The starting design was a 124-residue nanobody against a DNA/RNA-binding Alba-like domain protein from Harpellales. It lay mostly against the target's strands, with all three CDR loops in contact. No binding was measured; all structures and outcomes here were computed.

Target sequence: MGKLKPPIYKPAINEIYVTKNKTKSRSYIRRTKKLLLEKKFPCVIINGLGSAVQNAKSVADAVKKELHDQVSLEQEDSIVKVYEEVLSNNKDQIPKISQTEKPSISIQIRLLSNVRNKI

Starting binder: QVQLQESGGGLVQAGGSLRLSCAASGRTFSTFSMGWFRQAPGKEREFVAAINLIFGRTYDADSVKGRFAISRDNAKNTVYLQMNSLKPEDTAVYYCAASKVWGPPDEEEDYAYWGQGTQVTVSS

The two are predicted to dock like this:
Amino acid sequence: MGKLKPPIYKPAINEIYVTKNKTKSRSYIRRTKKLLLEKKFPCVIINGLGSAVQNAKSVADAVKKELHDQVSLEQEDSIVKVYEEVLSNNKDQIPKISQTEKPSISIQIRLLSNVRNKI
Amino acid sequence: QVQLQESGGGLVQAGGSLRLSCAASGRTFSTFSMGWFRQAPGKEREFVAAINLIFGRTYDADSVKGRFAISRDNAKNTVYLQMNSLKPEDTAVYYCAASKVWGPPDEEEDYAYWGQGTQVTVSS
């Protein structure tokens, strides 16, 4: 009986959704590098909404620095309309709907083609 | 509250095509993704495809990659699932779903709104 082959892993979605909590930034960076270098995704996308936009940028910049600028970053920005229920002060429990706008960002991180050839 | 209505299901021979539609109405809450899930008899419901409504990126399960394509029509608040090269194992009830959560589009628990489902049957 030959060696057992490892199971074929299902590809994971190559996107990471960051929160504003900077204590998780290390985990996002490590996961991004794993997806690019170990799982061989051609790119990884970092997404941030509202107050998480700056953390998304920081994670992408850190990945680029740790990979010695061997990745490209492509950024896309959008404004997202967010609808929220607002409770009334009265005993009437009919909630009001308010609309706000939040920034969103999507950053595509891709290994440069000459790096891919050497690996 | 968001209301979702699927259409376009039916009986088709293997190798054939179908296009499912999901019309969304009553958009009183934020929706970040719309997607399709399916449940075959005796199996757990599984992810099929989704679209990010903010940036327009699409996502496909490996089992349907290259055969199914999700798209949207912003003018009609409708998403579509084009299903090509259908196989008997694609037989299932297909559910449209919409997410309120900013997160991965293949996480079923992030979907708050669900349609009633439409039957797709692929004969051999």
């Amino acid at each position: 009986m030959g060696k057992l082959k490892p199971p074929i892993y299902k590809p994971a979605i190559n996107e990471i959704y960051v929160t504003k909590n900077k204590t998780k930034s290390r985990s996002y960076i490590r996961r991004t590098k794993k997806l690019l270098l170990e799982k061989k995704f051609p790119c990884v996308i970092i997404n941030g909404l509202g107050s998480a936009v700056q953390n998304a940028k920081s994670v992408a910049d850190a990945v680029k620095k740790e990979l010695h600028d061997q990745v490209s970053l492509e950024q896309e920005d959008s404004i997202v309309k967010v609808y929220e229920e607002v409770l009334s002060n009265n005993k009437d429990q009919i909630p009001k709907i308010s609309q706000t706008e939040k920034p969103s960002i999507s950053i595509q991180i891709r290994l440069l083609s000459n790096v891919r050839n050497k690996i | 509250q968001v209301q979702l209505q699927e259409s376009g299901g039916g009986l088709v021979q293997a190798g054939g095509s179908l296009r499912l539609s999901c019309a969304a109405s009553g958009r009183t809450f934020s929706t970040f993704s719309m997607g399709w899930f399916r449940q075959a008899p005796g199996k757990e419901r599984e992810f099929v495809a989704a679209i990010n409504l903010i940036f327009g990126r699409t996502y496909d399960a490996d089992s349907v990659k290259g055969r199914f394509a999700i798209s949207r029509d912003n003018a009609k608040n409708t998403v579509y699932l084009q299903m090509n090269s259908l196989k008997p194992e694609d037989t299932a009830v297909y559910y449209c779903a919409a997410s309120k959560v900013w997160g991965p589009p293949d996480e079923e628990e992030d979907y708050a709104y669900w349609g009633q489902g439409t039957q797709v049957t692929v004969s051999s």

Numbering ran sequentially along each chain, not by an antibody scheme. Every mutation was in the binder, and each mutant was compared with the incumbent, the best design up to that point.

The first mutant changed phenylalanine 32 to proline and glycine 103 to asparagine. Phe32 (CDR1) had rested on target Leu49, while Gly103 (CDR3) grazed target Tyr17. This variant was predicted to engage the target far less strongly than the incumbent did. No reliable pose emerged. Proline may have both removed a hydrophobic contact and distorted CDR1.

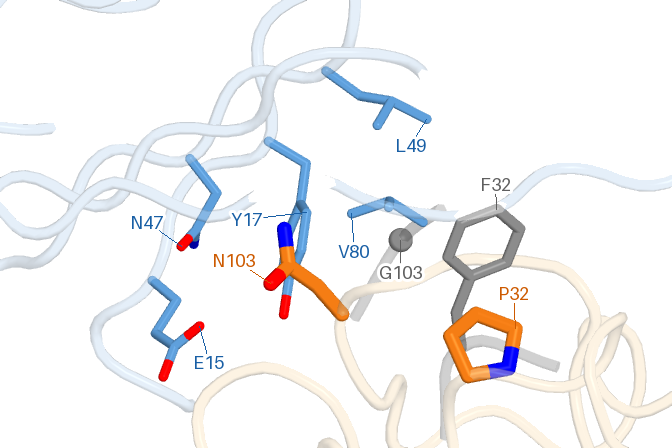
Phenylalanine 32 to proline and glycine 103 to asparagine, superposed near target Tyr17 and Leu49, with old side chains gray, new ones orange and target residues blue. Only one of the repeated predictions is pictured each time, with dashes for its possible hydrogen bonds; the text counts only contacts that most of the models share.

Glycine 103 to glutamine was paired with aspartate 106 to serine, where the CDR3 aspartate had touched target Ile13. The modelled association was heavily disfavored relative to the incumbent. The binder's placement was uncertain. Serine may have been too short to reach Ile13, or glutamine may have crowded the loop.

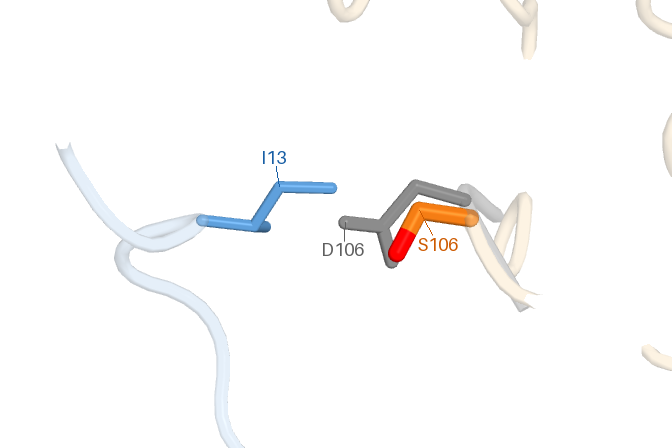
Aspartate 106 to serine, superposed beside target Ile13.

Tyrosine 59 to aspartate came with glycine 103 to tyrosine. Tyr59 (CDR2) had leaned on target Ile13 and Glu15, hydrogen-bonding to the latter. With these mutations, the predicted complex weakened greatly and had no dependable geometry. Aspartate would set a negative charge near Glu15, a plausible source of repulsion.

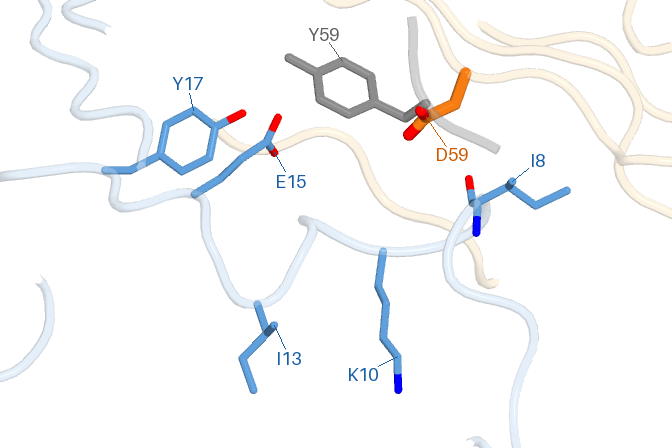
Tyrosine 59 to aspartate near target Lys10, Ile13 and Glu15.

Serine 30 to valine accompanied glycine 103 to lysine. Ser30 (CDR1) had hydrogen-bonded to the backbone of target Tyr83. The target was predicted to find this mutant a much looser partner, and no contacts could be assigned. Valine lacks serine's hydroxyl, but a long side chain at 103 could also have been responsible.

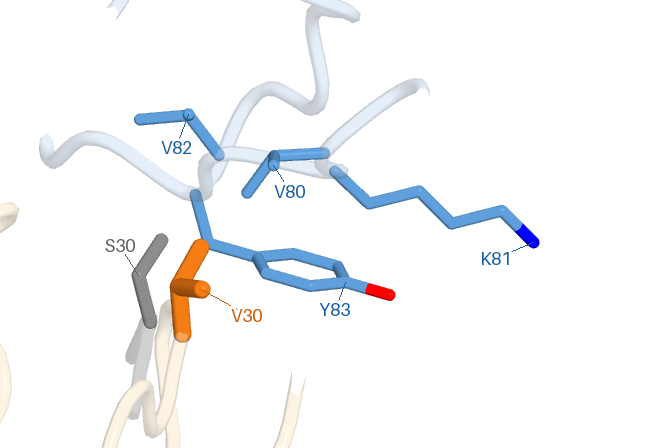
Serine 30 to valine, superposed beside target Val82 and Tyr83.

Arginine 57 to lysine was combined with glycine 103 to proline. Arg57 (CDR2) had formed a salt bridge with target Glu15, lain against Ile45 and hydrogen-bonded to Asn47 and Ser106. Predicted binding fell far below the incumbent's, with the pose unresolved. Lysine kept the charge but probably could not bridge these partners as a branched guanidinium group can.

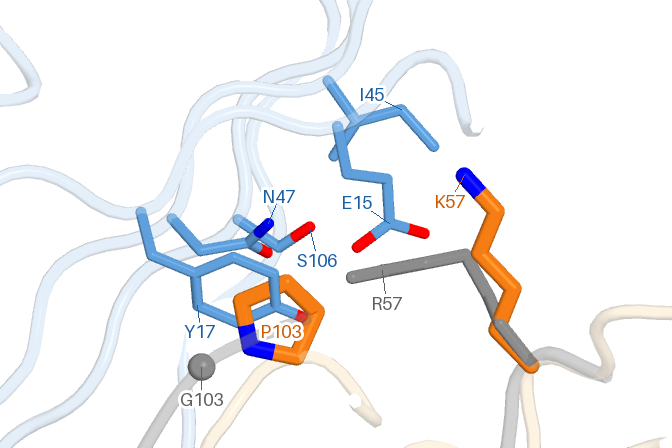
Arginine 57 to lysine and glycine 103 to proline, superposed near target Glu15, Tyr17 and Asn47.

Arginine 57 to lysine reappeared with tyrosine 59 to leucine, altering both residues that bonded to target Glu15. When these were introduced, computed binding was severely weakened. No trustworthy pose was found even with Gly103 intact, suggesting that the polar network around Glu15 mattered in itself.

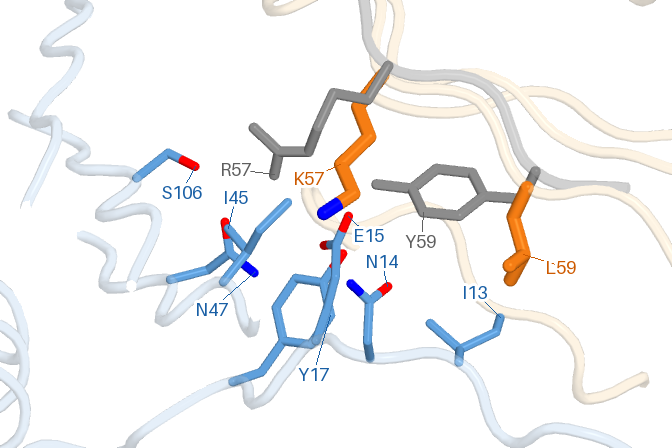
Arginine 57 to lysine and tyrosine 59 to leucine, superposed near target Ile13, Glu15 and Asn47.

Phenylalanine 55 to glutamine joined glycine 103 to asparagine. Phe55 (CDR2) had lain across target Glu76, Ser78, Ser104, Ile105 and Ser106. This variant was predicted to engage the target less strongly than the incumbent did. Its position was ill-defined. A flat ring can cover backbone and short side chains on a sheet, which flexible glutamine probably did less well.

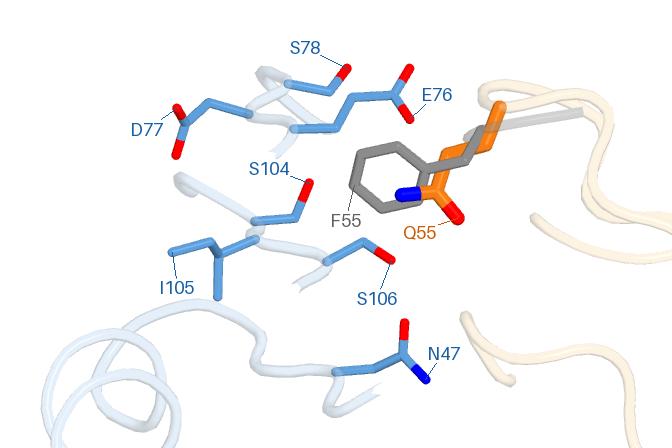
Phenylalanine 55 to glutamine, superposed over target Glu76, Ser78 and Ser104 to Ser106.

Glycine 103 to asparagine was next coupled to proline 104 to arginine, where the CDR3 proline had sat against target Tyr17. For this binder, the computed association was strongly disfavored, and no settled pose resulted. Glycine permits unusual backbone angles and proline fixes the chain, so replacing both may have undone the turn facing Tyr17.

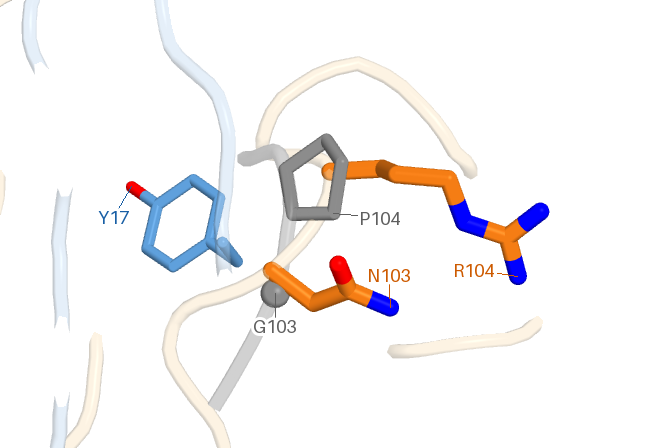
Glycine 103 to asparagine and proline 104 to arginine, superposed beside target Tyr17.

Phenylalanine 55 to arginine and tyrosine 59 to lysine put positive charges in place of the rings near target Glu76 and Glu15, respectively. The modelled complex weakened sharply, leaving the contacts undetermined. Opposite charges apparently could not make up for the lost aromatic surface.

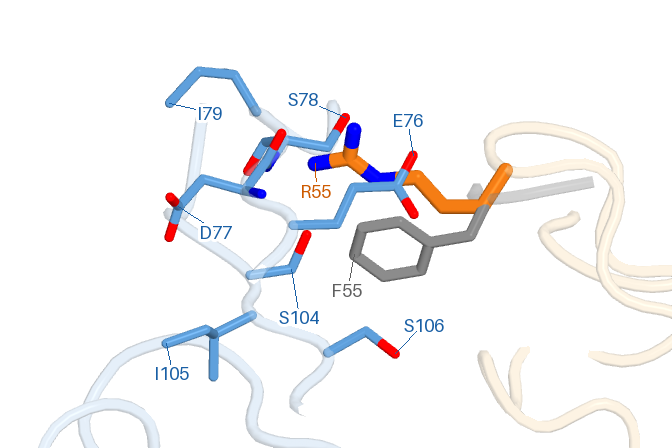
Phenylalanine 55 to arginine near target Glu76, Ser78 and Ser106.

Phenylalanine 55 to asparagine and arginine 57 to tryptophan replaced the binder residues that met at target Ser106. The target was expected to find this a far looser partner. No credible pose was obtained. Asparagine offered less surface, and tryptophan could not preserve the salt bridge to target Glu15.

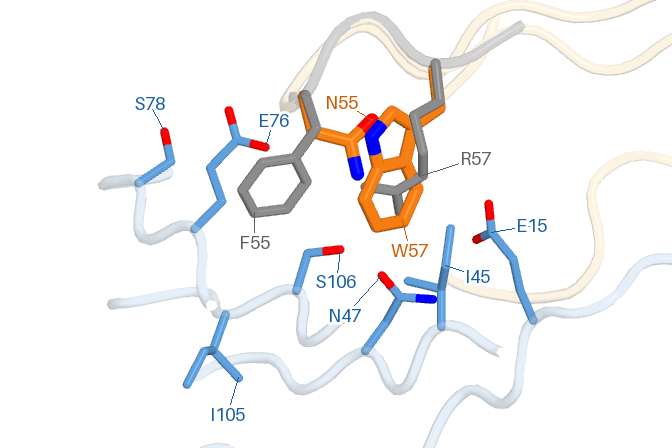
Phenylalanine 55 to asparagine and arginine 57 to tryptophan, superposed near target Glu15, Asn47 and Ser106.

Serine 30 to proline came with isoleucine 54 to valine. Ser30 had bonded to the target's Tyr83 backbone, and Ile54 (CDR2) had touched target Val80. Predicted binding rose far above the incumbent's, and both mutations were carried forward. Val54 still met Val80, while Pro30 made no persistent contact. Elsewhere, binder Arg27 gained a hydrogen bond to the backbone of target Pro95, and both Arg27 and binder Thr28 reached target Ile97. Proline may have set CDR1 in a shape that allowed this, although neither mutation was tested alone.

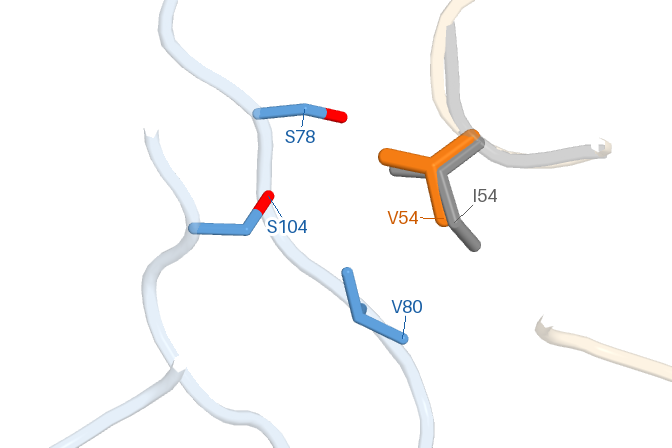
Isoleucine 54 to valine near target Ser78, Val80 and Ser104.

Phenylalanine 55 to tyrosine was paired with glutamate 109 to proline. In the new incumbent, Phe55 also touched target Asp77, whereas Glu109 (CDR3) had no lasting contact. When these were introduced, predicted binding was greatly weakened and the pose became unreliable. The added hydroxyl may not have fitted, or proline may have bent CDR3.

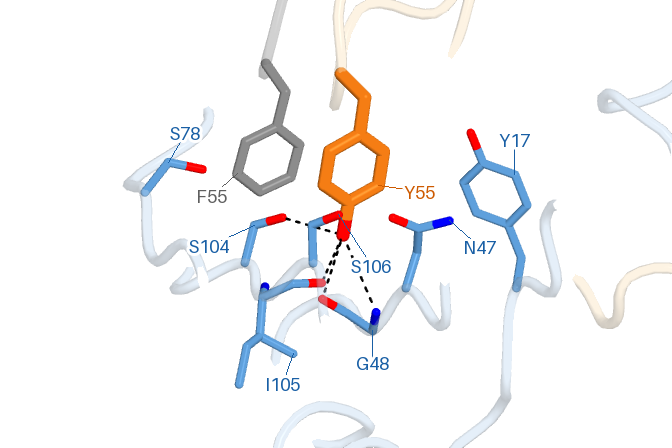
Phenylalanine 55 to tyrosine near target Asn47, Ser78 and Ser104.

Threonine 28 to phenylalanine accompanied phenylalanine 55 to leucine. Thr28 (CDR1) had nestled against target Tyr83 and Ile97, and Phe55 against the strands bearing target Ser78 and Ser106. This variant was predicted to engage the target much less strongly, with no clear placement. Leucine kept the hydrophobicity but not the flat face, and a ring at 28 may have been too bulky.

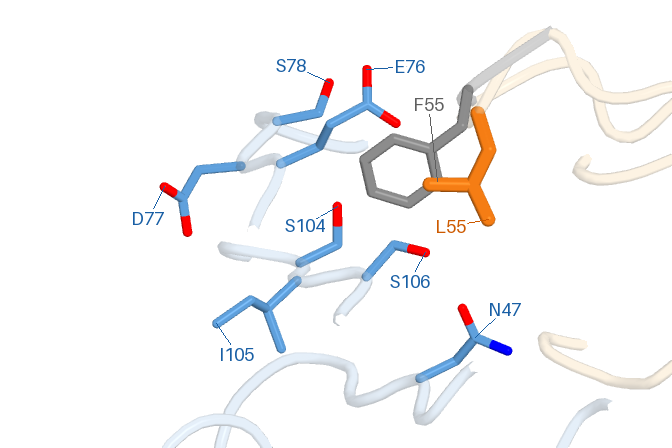
Phenylalanine 55 to leucine, superposed over target Glu76, Ser78 and Ser106.

Asparagine 52 to tyrosine (CDR2) and glycine 103 to arginine enlarged residues that only brushed target Tyr17. The modelled association was heavily disfavored relative to the incumbent, and its geometry was indeterminate. Their light contact may have reflected a cramped site with little room to fill.

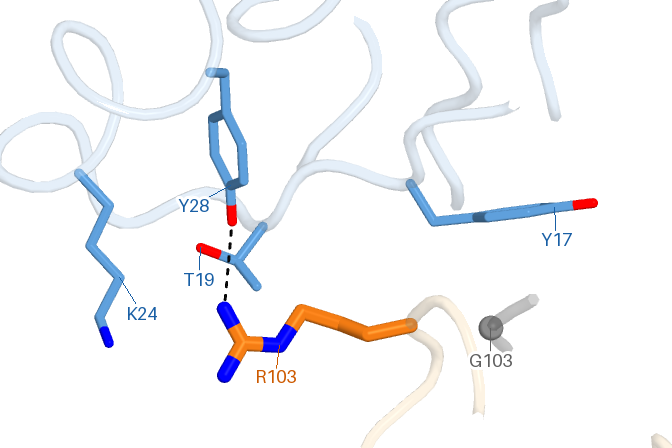
Glycine 103 to arginine near target Tyr17, Thr19, Lys24 and Tyr28.

Asparagine 52 to methionine, at the edge of target Tyr17, joined phenylalanine 55 to glutamine, over target Ser104 to Ser106. The predicted complex weakened greatly and could not be positioned with confidence. Loss of the ring was again a likely cause, perhaps compounded by the longer side chain at 52.

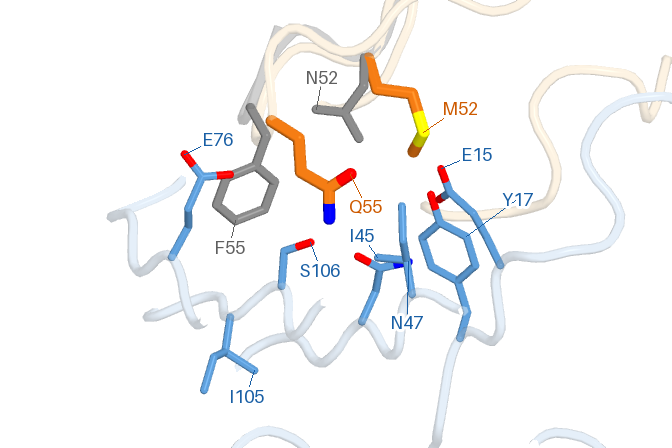
Asparagine 52 to methionine and phenylalanine 55 to glutamine, superposed near target Tyr17, Asn47 and Ser106.

Threonine 31 to isoleucine was combined with phenylalanine 32 to isoleucine. Thr31 (CDR1) had touched target Lys81 and Tyr83 and hydrogen-bonded to the Lys81 backbone; Phe32 had covered target Leu49 and Val80. The target was predicted to find this mutant a much looser partner. No firm pose emerged. The pair removed a hydroxyl and a ring, and either loss could have loosened CDR1.

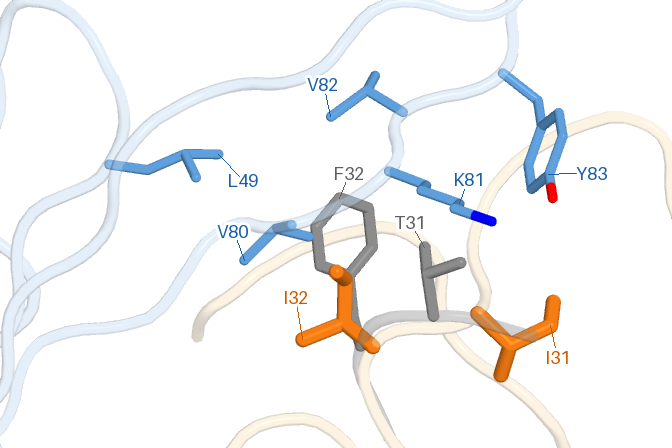
Threonine 31 to isoleucine and phenylalanine 32 to isoleucine, superposed near target Leu49, Lys81 and Tyr83.

Tryptophan 102 to phenylalanine came with glutamate 107 to aspartate, both in CDR3. Trp102 had contacted target Tyr17, Asn47, Gly48, Leu49 and Ser104, while Glu107 skimmed target Lys10. Predicted binding rose above the incumbent's, and both mutations were kept. Phe102 retained those contacts except Ser104, and Asp107 had no stable partner. The smaller ring may have fitted more easily, but the contacts did not explain the gain.

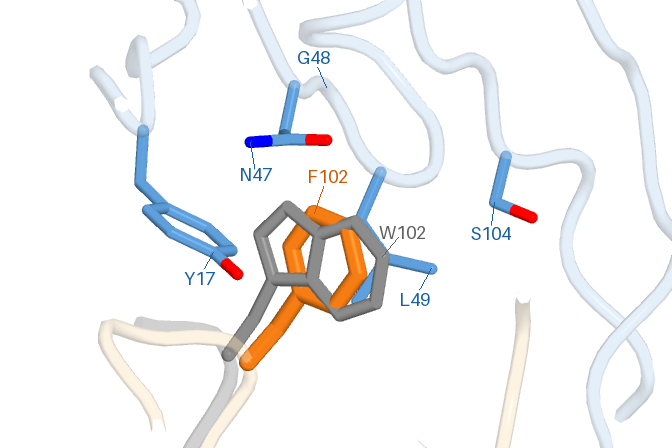
Tryptophan 102 to phenylalanine near target Tyr17, Asn47, Gly48, Leu49 and Ser104.

That mutant was the best design overall, carrying Pro30, Val54, Phe102 and Asp107. It was predicted to bind far better than the starting design, through a confidently modelled interface.

Final binder: QVQLQESGGGLVQAGGSLRLSCAASGRTFPTFSMGWFRQAPGKEREFVAAINLVFGRTYDADSVKGRFAISRDNAKNTVYLQMNSLKPEDTAVYYCAASKVFGPPDDEEDYAYWGQGTQVTVSS

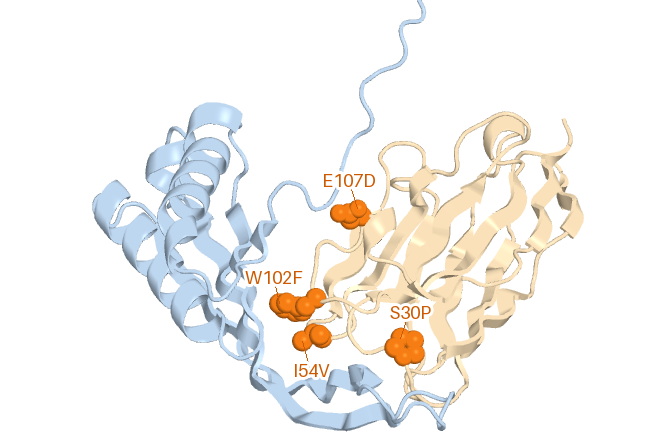
The final complex, with the target pale blue, the binder pale orange and the mutated side chains as orange spheres.

Because every mutant carried two mutations, preferences at single positions remained inferences. The predictions favored a CDR2 with Phe55 flat across the target's Ser78 and Ser104 to Ser106, Arg57 bridging target Glu15, Asn47 and Ser106, Tyr59 also bonding to Glu15, and a small aliphatic residue at 54 against target Val80. In CDR3 they favored an aromatic at 102 over target Tyr17 and Leu49, followed by Gly103 and Pro104, with Asp106 against target Lys10 to Ala12. In CDR1 they favored Phe32 on target Leu49, Thr31 at the target's Lys81 backbone, and Arg27 and Thr28 reaching target Ile97, as seen once Pro30 and Val54 were present.

The predictions argued against any tested side chain at 103, extra bulk at 52, and replacing Phe55, Arg57 or Tyr59, even with similar residues. The favored designs left that core intact and made modest changes around it.